The target was the host cell division inhibitor Icd-like protein from Enterobacterales.

Target sequence: MATIPTQNPQFIWIIAAVRRDCPTIKPVLHHVAAETERDARRSLVRDHVCFFAGRISVQGVRHD

Starting minibinder sequence: SPADLEADLSEMEGIQPEIVLRASAALKESGSVEAAKEKAREYRRGATSDQGKAFAQIAINMSPDRLRDSLETYERMMRNQ

Modelled complex:
Amino acid sequence: MATIPTQNPQFIWIIAAVRRDCPTIKPVLHHVAAETERDARRSLVRDHVCFFAGRISVQGVRHD
Amino acid sequence: SPADLEADLSEMEGIQPEIVLRASAALKESGSVEAAKEKAREYRRGATSDQGKAFAQIAINMSPDRLRDSLETYERMMRNQ
């Protein structure tokens, strides 16, 4: 069961990331709940280079 | 350091739109994800930083379907702002 924080992140960001020391391999997709794309990247950027790959609404299957 | 982290975030925020704008235009004009990847290769060839090169390499190494979905989704998000 996934528990979403009540601090109001509206999205799960999909971030394509590679480790900085292995940038030539295929990126790995990370799913990060955050209010903004910047906040999602913040959790990964110390060790990774990060490219936007998608966004999922936290409220489920509603459109867009 | 905290300053290095903020600089890395800001650099990525500047690089991503440059690559996405050019790759998306190529995709729209040609219907070809390989044309979009070629824009990322052009960026990589001109990049002067390790982060810029690595960032472009991610777009090059994404599967065609993932890159197409990423470009189309990003454009939709930008249009809605």

All structures and mutational effects described here were computed, and none was measured in an experiment.

In step 1, S10->D in the binder's helix 1 likely made a tighter binder than the starting design. Serine had only grazed the target's R38, whereas aspartate formed a salt bridge with it, and binder M12 gained a contact with target V49. Placing a negative charge beside the positive arginine plausibly explained the gain. This variant became the current lead.

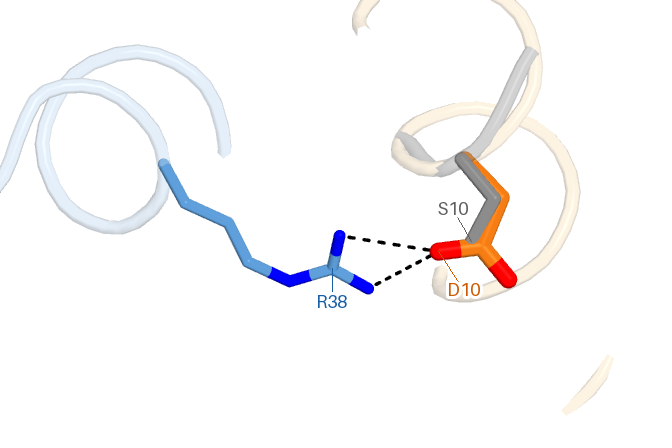
S10->D beside target R38, with the old side chain in gray, the new one in orange and target residues in blue. The close-ups each come from a single predicted structure, whose polar contacts are dashed; the text follows the consensus of the predictions, so the two can differ.

Step 2 introduced F55->M in helix 3, and the variant's predicted affinity increased greatly. Phenylalanine had rested against the target's V49, C50 and F51, while methionine kept only F51. Elsewhere, binder M62 gained target A16 and A53, and binder Q51 lost target V49. A slimmer, flexible side chain may have let its neighbors settle more closely onto the target's strands, even though it touched less itself. The mutation was carried forward with S10->D.

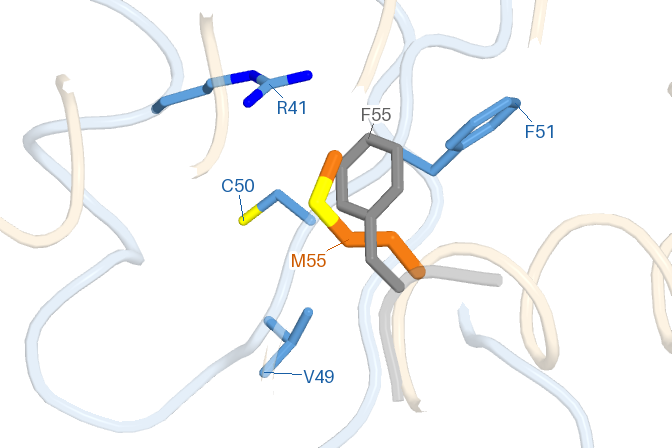
F55->M with target R41, V49, C50 and F51.

In step 3, after the loop mutation S63->E, the binder was predicted to hold the target about as tightly as the current lead did. Neither side chain made a lasting contact with the target, so the new charge had no evident partner. Binder M62 lost its contact with target A16 at no apparent cost. The mutation was set aside.

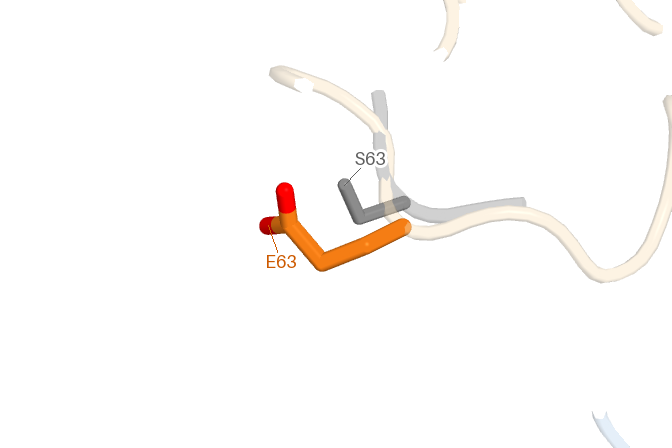
S63->E, with no target residue near enough to be drawn.

In step 4, the binder bearing M55->W was expected to engage the target far less tightly than the current lead. Methionine had lain against target F51, but the tryptophan variant could not be placed reliably on the target, leaving its contacts unknown. Since methionine also outranked phenylalanine, this site probably had little room for a rigid aromatic ring. M55 stayed.

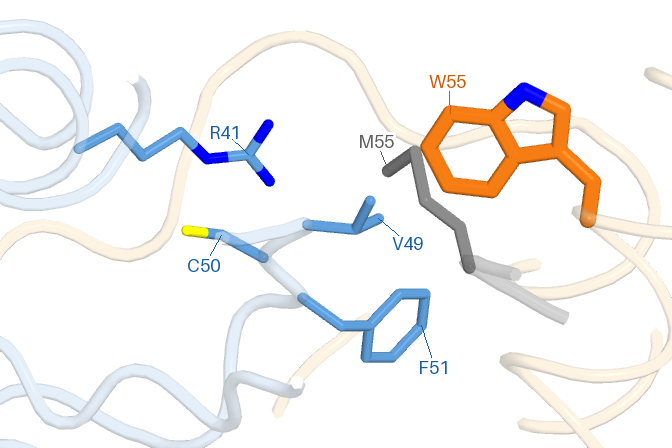
M55->W overlaid on the earlier design's pose, with target R41, V49, C50 and F51.

Step 5 combined E13->Y, Q57->I, S70->I and M77->D, which were predicted to reduce affinity sharply. Binder position 13 gave up its salt bridge to target R38 and leaned on target R41 instead, while position 57 remained at the fringe of the interface. In helix 4, I70 added contact with target F51 but could not reproduce serine's hydrogen bond to the backbone of target F52. D77 formed a salt bridge with target R55 in place of methionine's packing against the target's W13, F52 and R55. Binder I19 and I58 lost nonpolar contacts too. Any of these losses might have mattered, and the set was discarded.

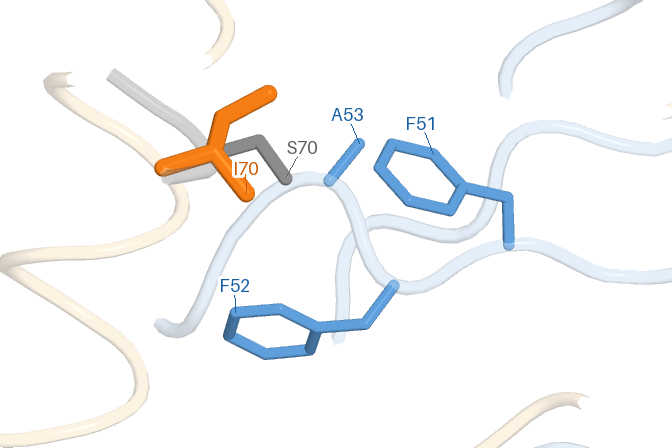
S70->I with target F51, F52 and A53.

In step 6, the L5->V variant's engagement with the target likely remained steady. Near the start of helix 1, leucine had reached both V45 and R46 of the target, and the shorter valine reached only V45. The contact with target R46 therefore seemed to contribute little. The current lead kept L5.

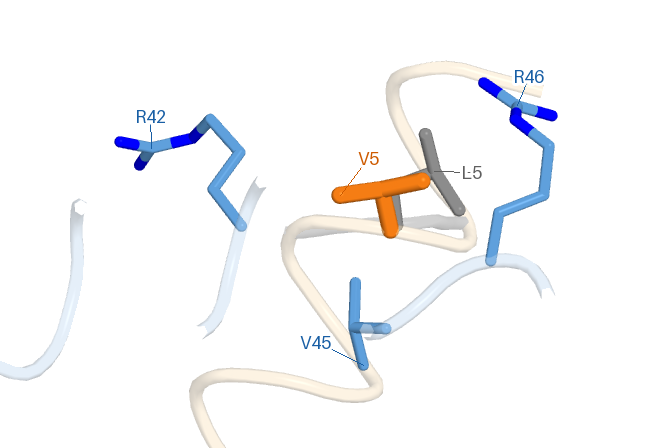
L5->V with target R42, V45 and R46.

In step 7, D10->T, V20->I, N61->K and R66->M together likely made the binder neither tighter nor looser. T10 replaced the salt bridge to target R38 with a hydrogen bond, and I20 touched target F51 as valine had. K61 traded a hydrogen bond to the backbone of target T24 for packing against target P27. M66 stayed on target L29 but lost both the packing and the backbone hydrogen bond at target A53. Either the exchanges were all minor, or gains offset losses. None was retained.

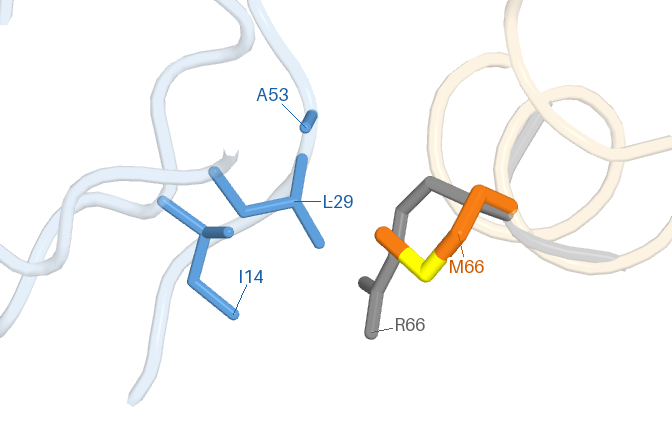
R66->M with target I14, L29 and A53.

Step 8 brought E6->K, A54->G, M62->Y and M77->R, and the variant's computed affinity decreased steeply. Binder E6 had formed salt bridges with the target's R38 and R42, whereas lysine set a positive charge beside that same R38. G54, lacking alanine's methyl group, scarcely reached target V49. Y62 gained a hydrogen bond to the backbone of target F52 but left target A53. R77 preserved methionine's packing and paired with target E37, yet it also approached the positive R55 of the target. Repulsion was a reasonable suspect, although it could not be separated from the lost contacts. The current lead was unchanged.

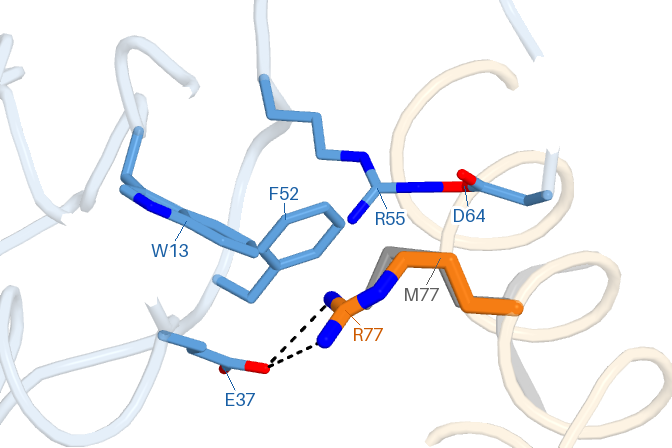
M77->R with target W13, E37, F52 and R55.

In step 9, after L9->D, the binder was predicted to hold the target far more loosely than the current lead did. This helix 1 leucine had nestled among the target's R38, R41, R42 and V45, and with aspartate no dependable binding arrangement emerged. An acid might seem suited to so many arginines, but their long hydrocarbon stems also offer a nonpolar surface. Leucine probably covered that surface together with the valine, in a spot where a short, charged group would be costly to bury. L9 was kept.

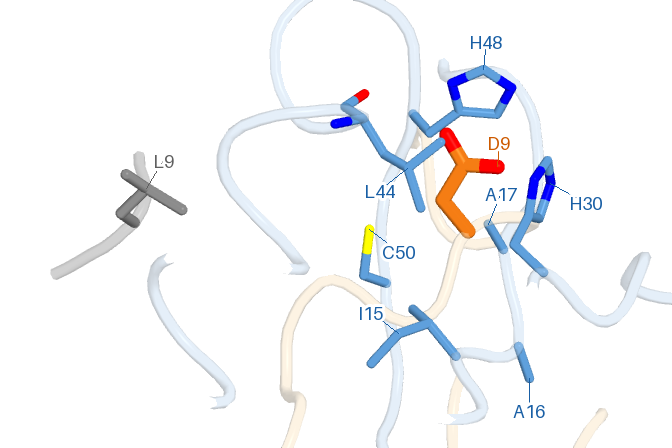
L9->D overlaid on the earlier design's pose, with target residues including A16, L44, H48 and C50.

In step 10, the binder bearing L9->D, D10->W, A54->M and I58->V was expected to engage the target much less tightly than the current lead. The modelled complex was too uncertain to reveal new contacts. Before mutation, binder D10 had paired with target R38, A54 had touched target V49, and I58 had spanned the target's A16, V18, P27, V49, C50 and F51. Because L9->D had been so damaging alone, the result said little about the other three mutations. All four were dropped.

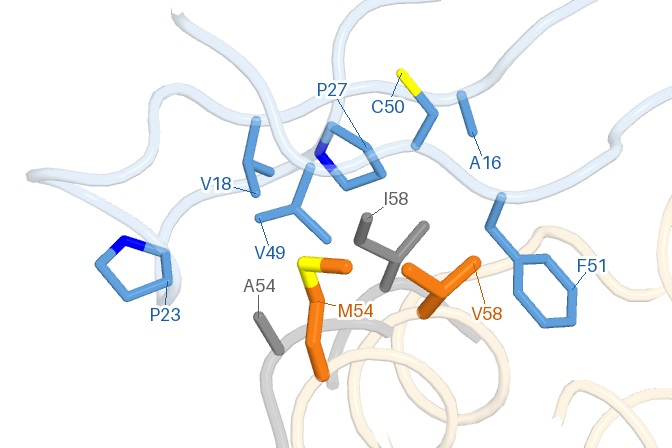
I58->V and A54->M overlaid on the earlier design's pose, with target residues including V18, P27, V49 and F51.

In step 11, E6->W, M12->E, E13->Q and N61->S were predicted to reduce affinity severely, and the variant found no well-defined position on the target. The set removed two acids, E6 and E13, that had paired with target R38. It also put a charge where binder M12 had met the target's V45, V49 and C50, and shortened the side chain that had hydrogen-bonded to the backbone of target T24. Weaker charge attraction and an acid on a nonpolar patch were both plausible causes. The set was not adopted.

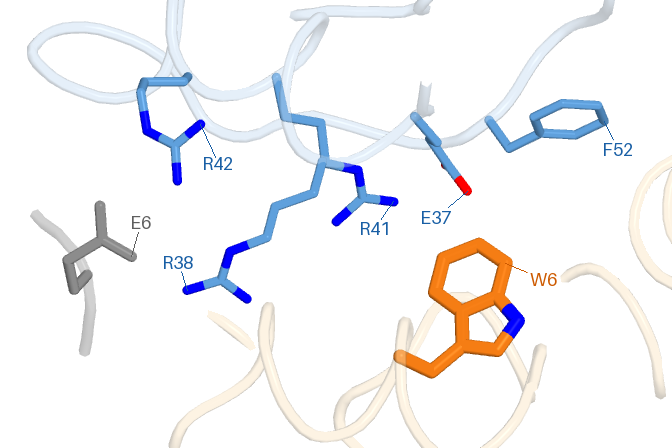
E6->W overlaid on the earlier design's pose, with target E37, R38, R41, R42 and F52.

In step 12, the Q57->W variant's engagement with the target likely faded a great deal. The helix 3 glutamine had only brushed the target's loop residues P23 and T24, and the tryptophan variant yielded no trustworthy complex. Those slight contacts did not explain so large an effect, although a bulky ring might have crowded the loop. Q57 remained.

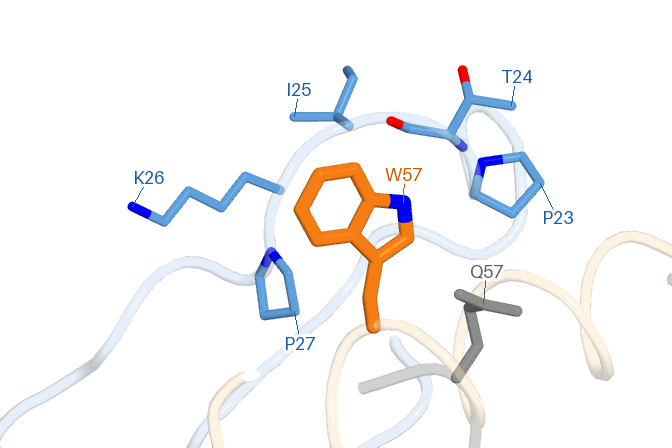
Q57->W beside the target loop from P23 to P27.

In step 13, D10->E likely left the binder neither tighter nor looser than the current lead. Glutamate formed a salt bridge with target R38 just as aspartate had, suggesting that the flexible arginine could accommodate an acid of either length. The current lead retained D10.

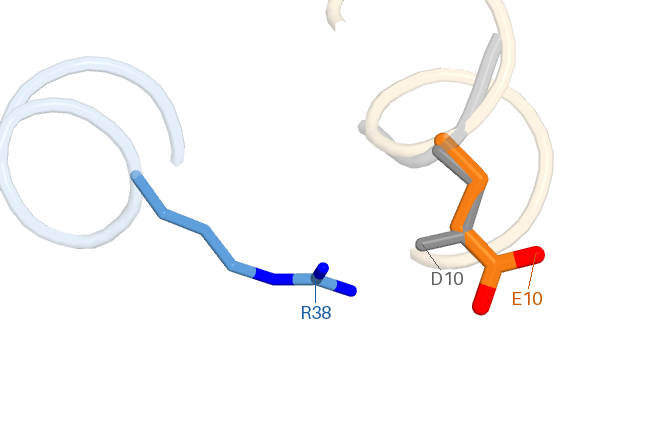
D10->E with target R38.

Step 14 joined G14->R, T48->S, Q51->I and S63->E, and the variant's predicted affinity increased. Binder positions 14, 48 and 63 had no persistent target contact before or after. In helix 3, Q51 had hydrogen-bonded to target R20, whereas I51 merely skimmed target V49. Binder M62 also lost target A16. The contacts did not account for the improvement. Replacing glycine might have steadied helix 1, but only S63->E had been tried alone, with no clear effect, so no single mutation could be credited. All four entered the current lead.

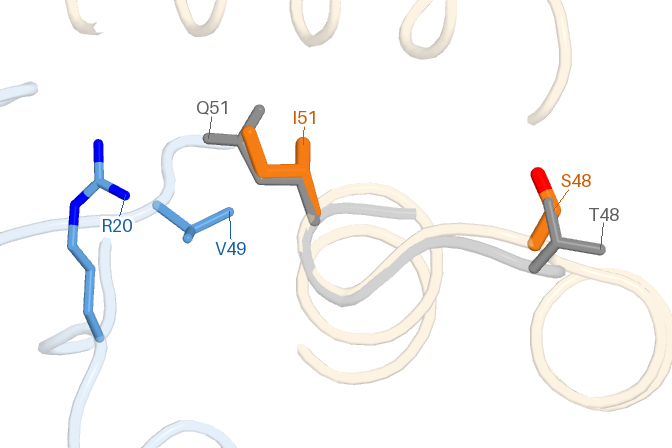
Q51->I and T48->S with target R20 and V49.

In step 15, after E13->Y, M62->W, S70->L and M77->L, the binder was expected to hold the target much more loosely than the current lead did. Y13 spread over the target's E37, R38 and R41 and made hydrogen bonds, but the salt bridge to target R38 was gone. W62 extended beyond target F51 to the target's A16, P27, L29 and A53. Meanwhile, L70 lost the hydrogen bond to the backbone of target F52, L77 no longer reached target W13 or R55, and binder I19 and I58 shed contacts. As in step 5, which also altered positions 13, 70 and 77, the new contacts apparently failed to repay those displaced. The variant was set aside.

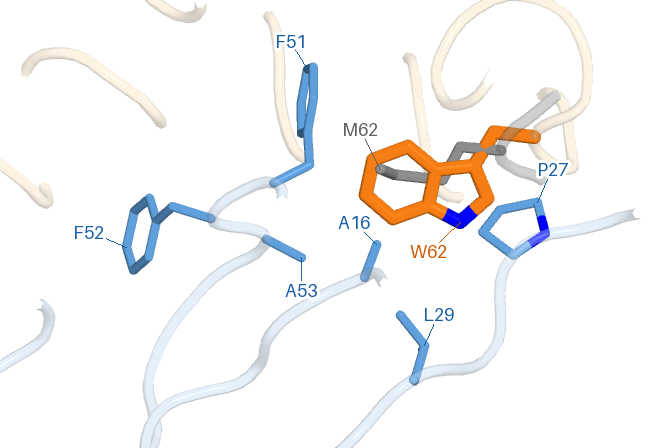
M62->W with target A16, P27, L29, F51, F52 and A53.

In step 16, the binder bearing S70->W was predicted to engage the target less tightly than the current lead. Tryptophan kept a hydrogen bond to the backbone of target F52, still lay against target F52 and A53, and added target G54. However, binder T73 and Y74 came away from target F52, and binder M55 left target F51 as binder V20 gained it. Since the hydrogen bond survived, the likelier problem was bulk pushing neighboring residues off the target. S70 was retained.

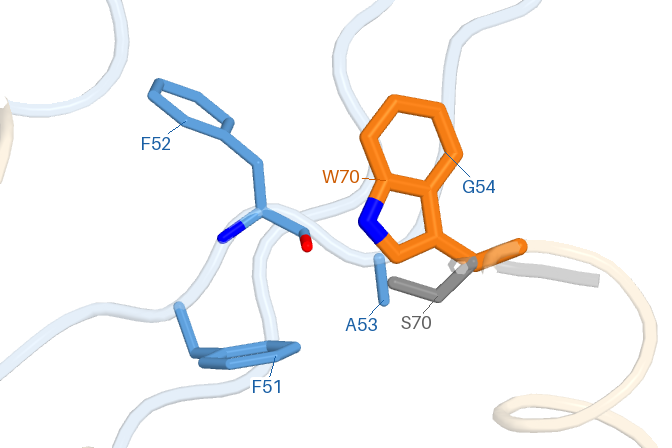
S70->W with target F51, F52, A53 and G54.

In step 17, I19->A in helix 1 was predicted to preserve affinity. Isoleucine had pressed against target F51, which alanine hardly reached. Binder M55, I58, A59 and M62 also surrounded that residue in the current lead, perhaps making the contribution of I19 dispensable. The mutation was not carried forward.

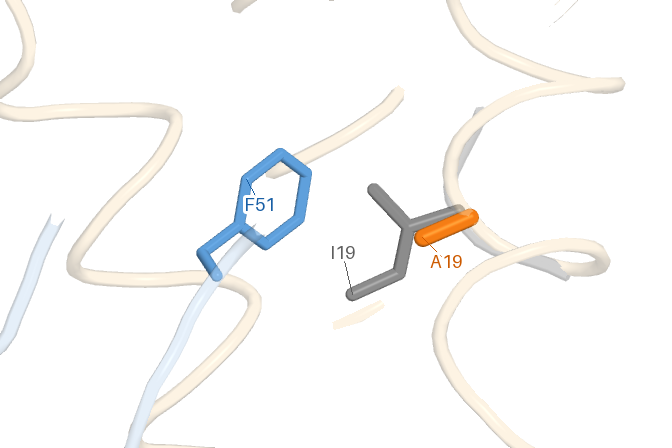
I19->A with target F51.

In step 18, the L5->F variant's engagement with the target likely held steady. Leucine touched only target V45 in the current lead, and phenylalanine added target R46. Together with step 6, this suggested that position 5 accepted nonpolar side chains of varied size, whether or not they reached the arginine. L5 stayed.

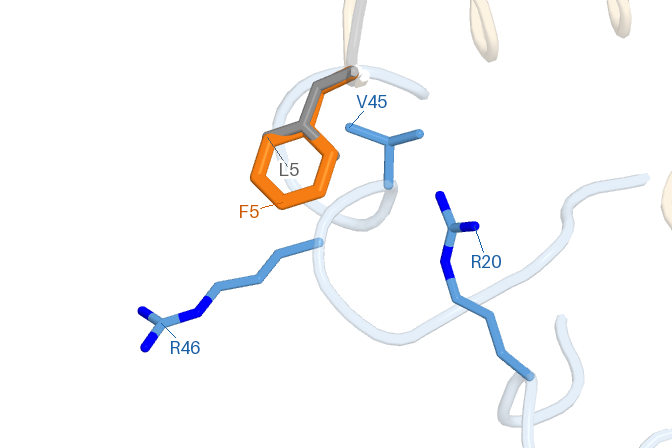
L5->F with target R20, V45 and R46.

The best design overall was the one from step 14, with a predicted affinity far above that of the start. It carried S10->D, G14->R, T48->S, Q51->I, F55->M and S63->E.

Final sequence: SPADLEADLDEMERIQPEIVLRASAALKESGSVEAAKEKAREYRRGASSDIGKAMAQIAINMEPDRLRDSLETYERMMRNQ

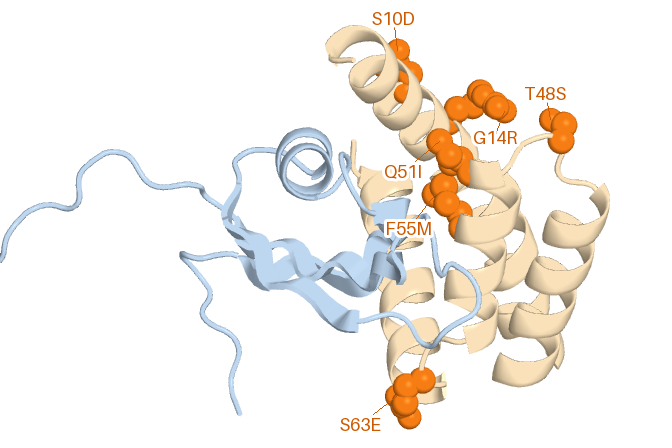
The final complex, with the target in pale blue, the binder in pale orange and side chains that differ from the start as orange spheres.

Taken together, the predictions favored a binder that met the target's arginine-rich helix with acids arranged around a nonpolar anchor. Binder E6, D10 and E13 paired with target R38, and E6 also with target R42. Either acid served at position 10. The anchor was binder L9, where aspartate was strongly disfavored, and nearby M12 extended the nonpolar contact to the target's V49 and C50.

Across the target's strands, the predictions favored nonpolar side chains that fitted without crowding. Methionine was the best residue tried at binder position 55, where it joined I58, A59 and M62 around target F51. Binder T73, Y74 and M77 covered target F52, while Q16 and the small, polar S70 hydrogen-bonded to its backbone, although most of these positions were never varied alone. Binder positions 5, 19 and 63 tolerated the substitutions tried. The predictions argued against aromatic bulk at position 55, against tryptophan at 57 or 70 and, less certainly because those mutations came in groups, against removing or reversing the negative charges at 6 and 13.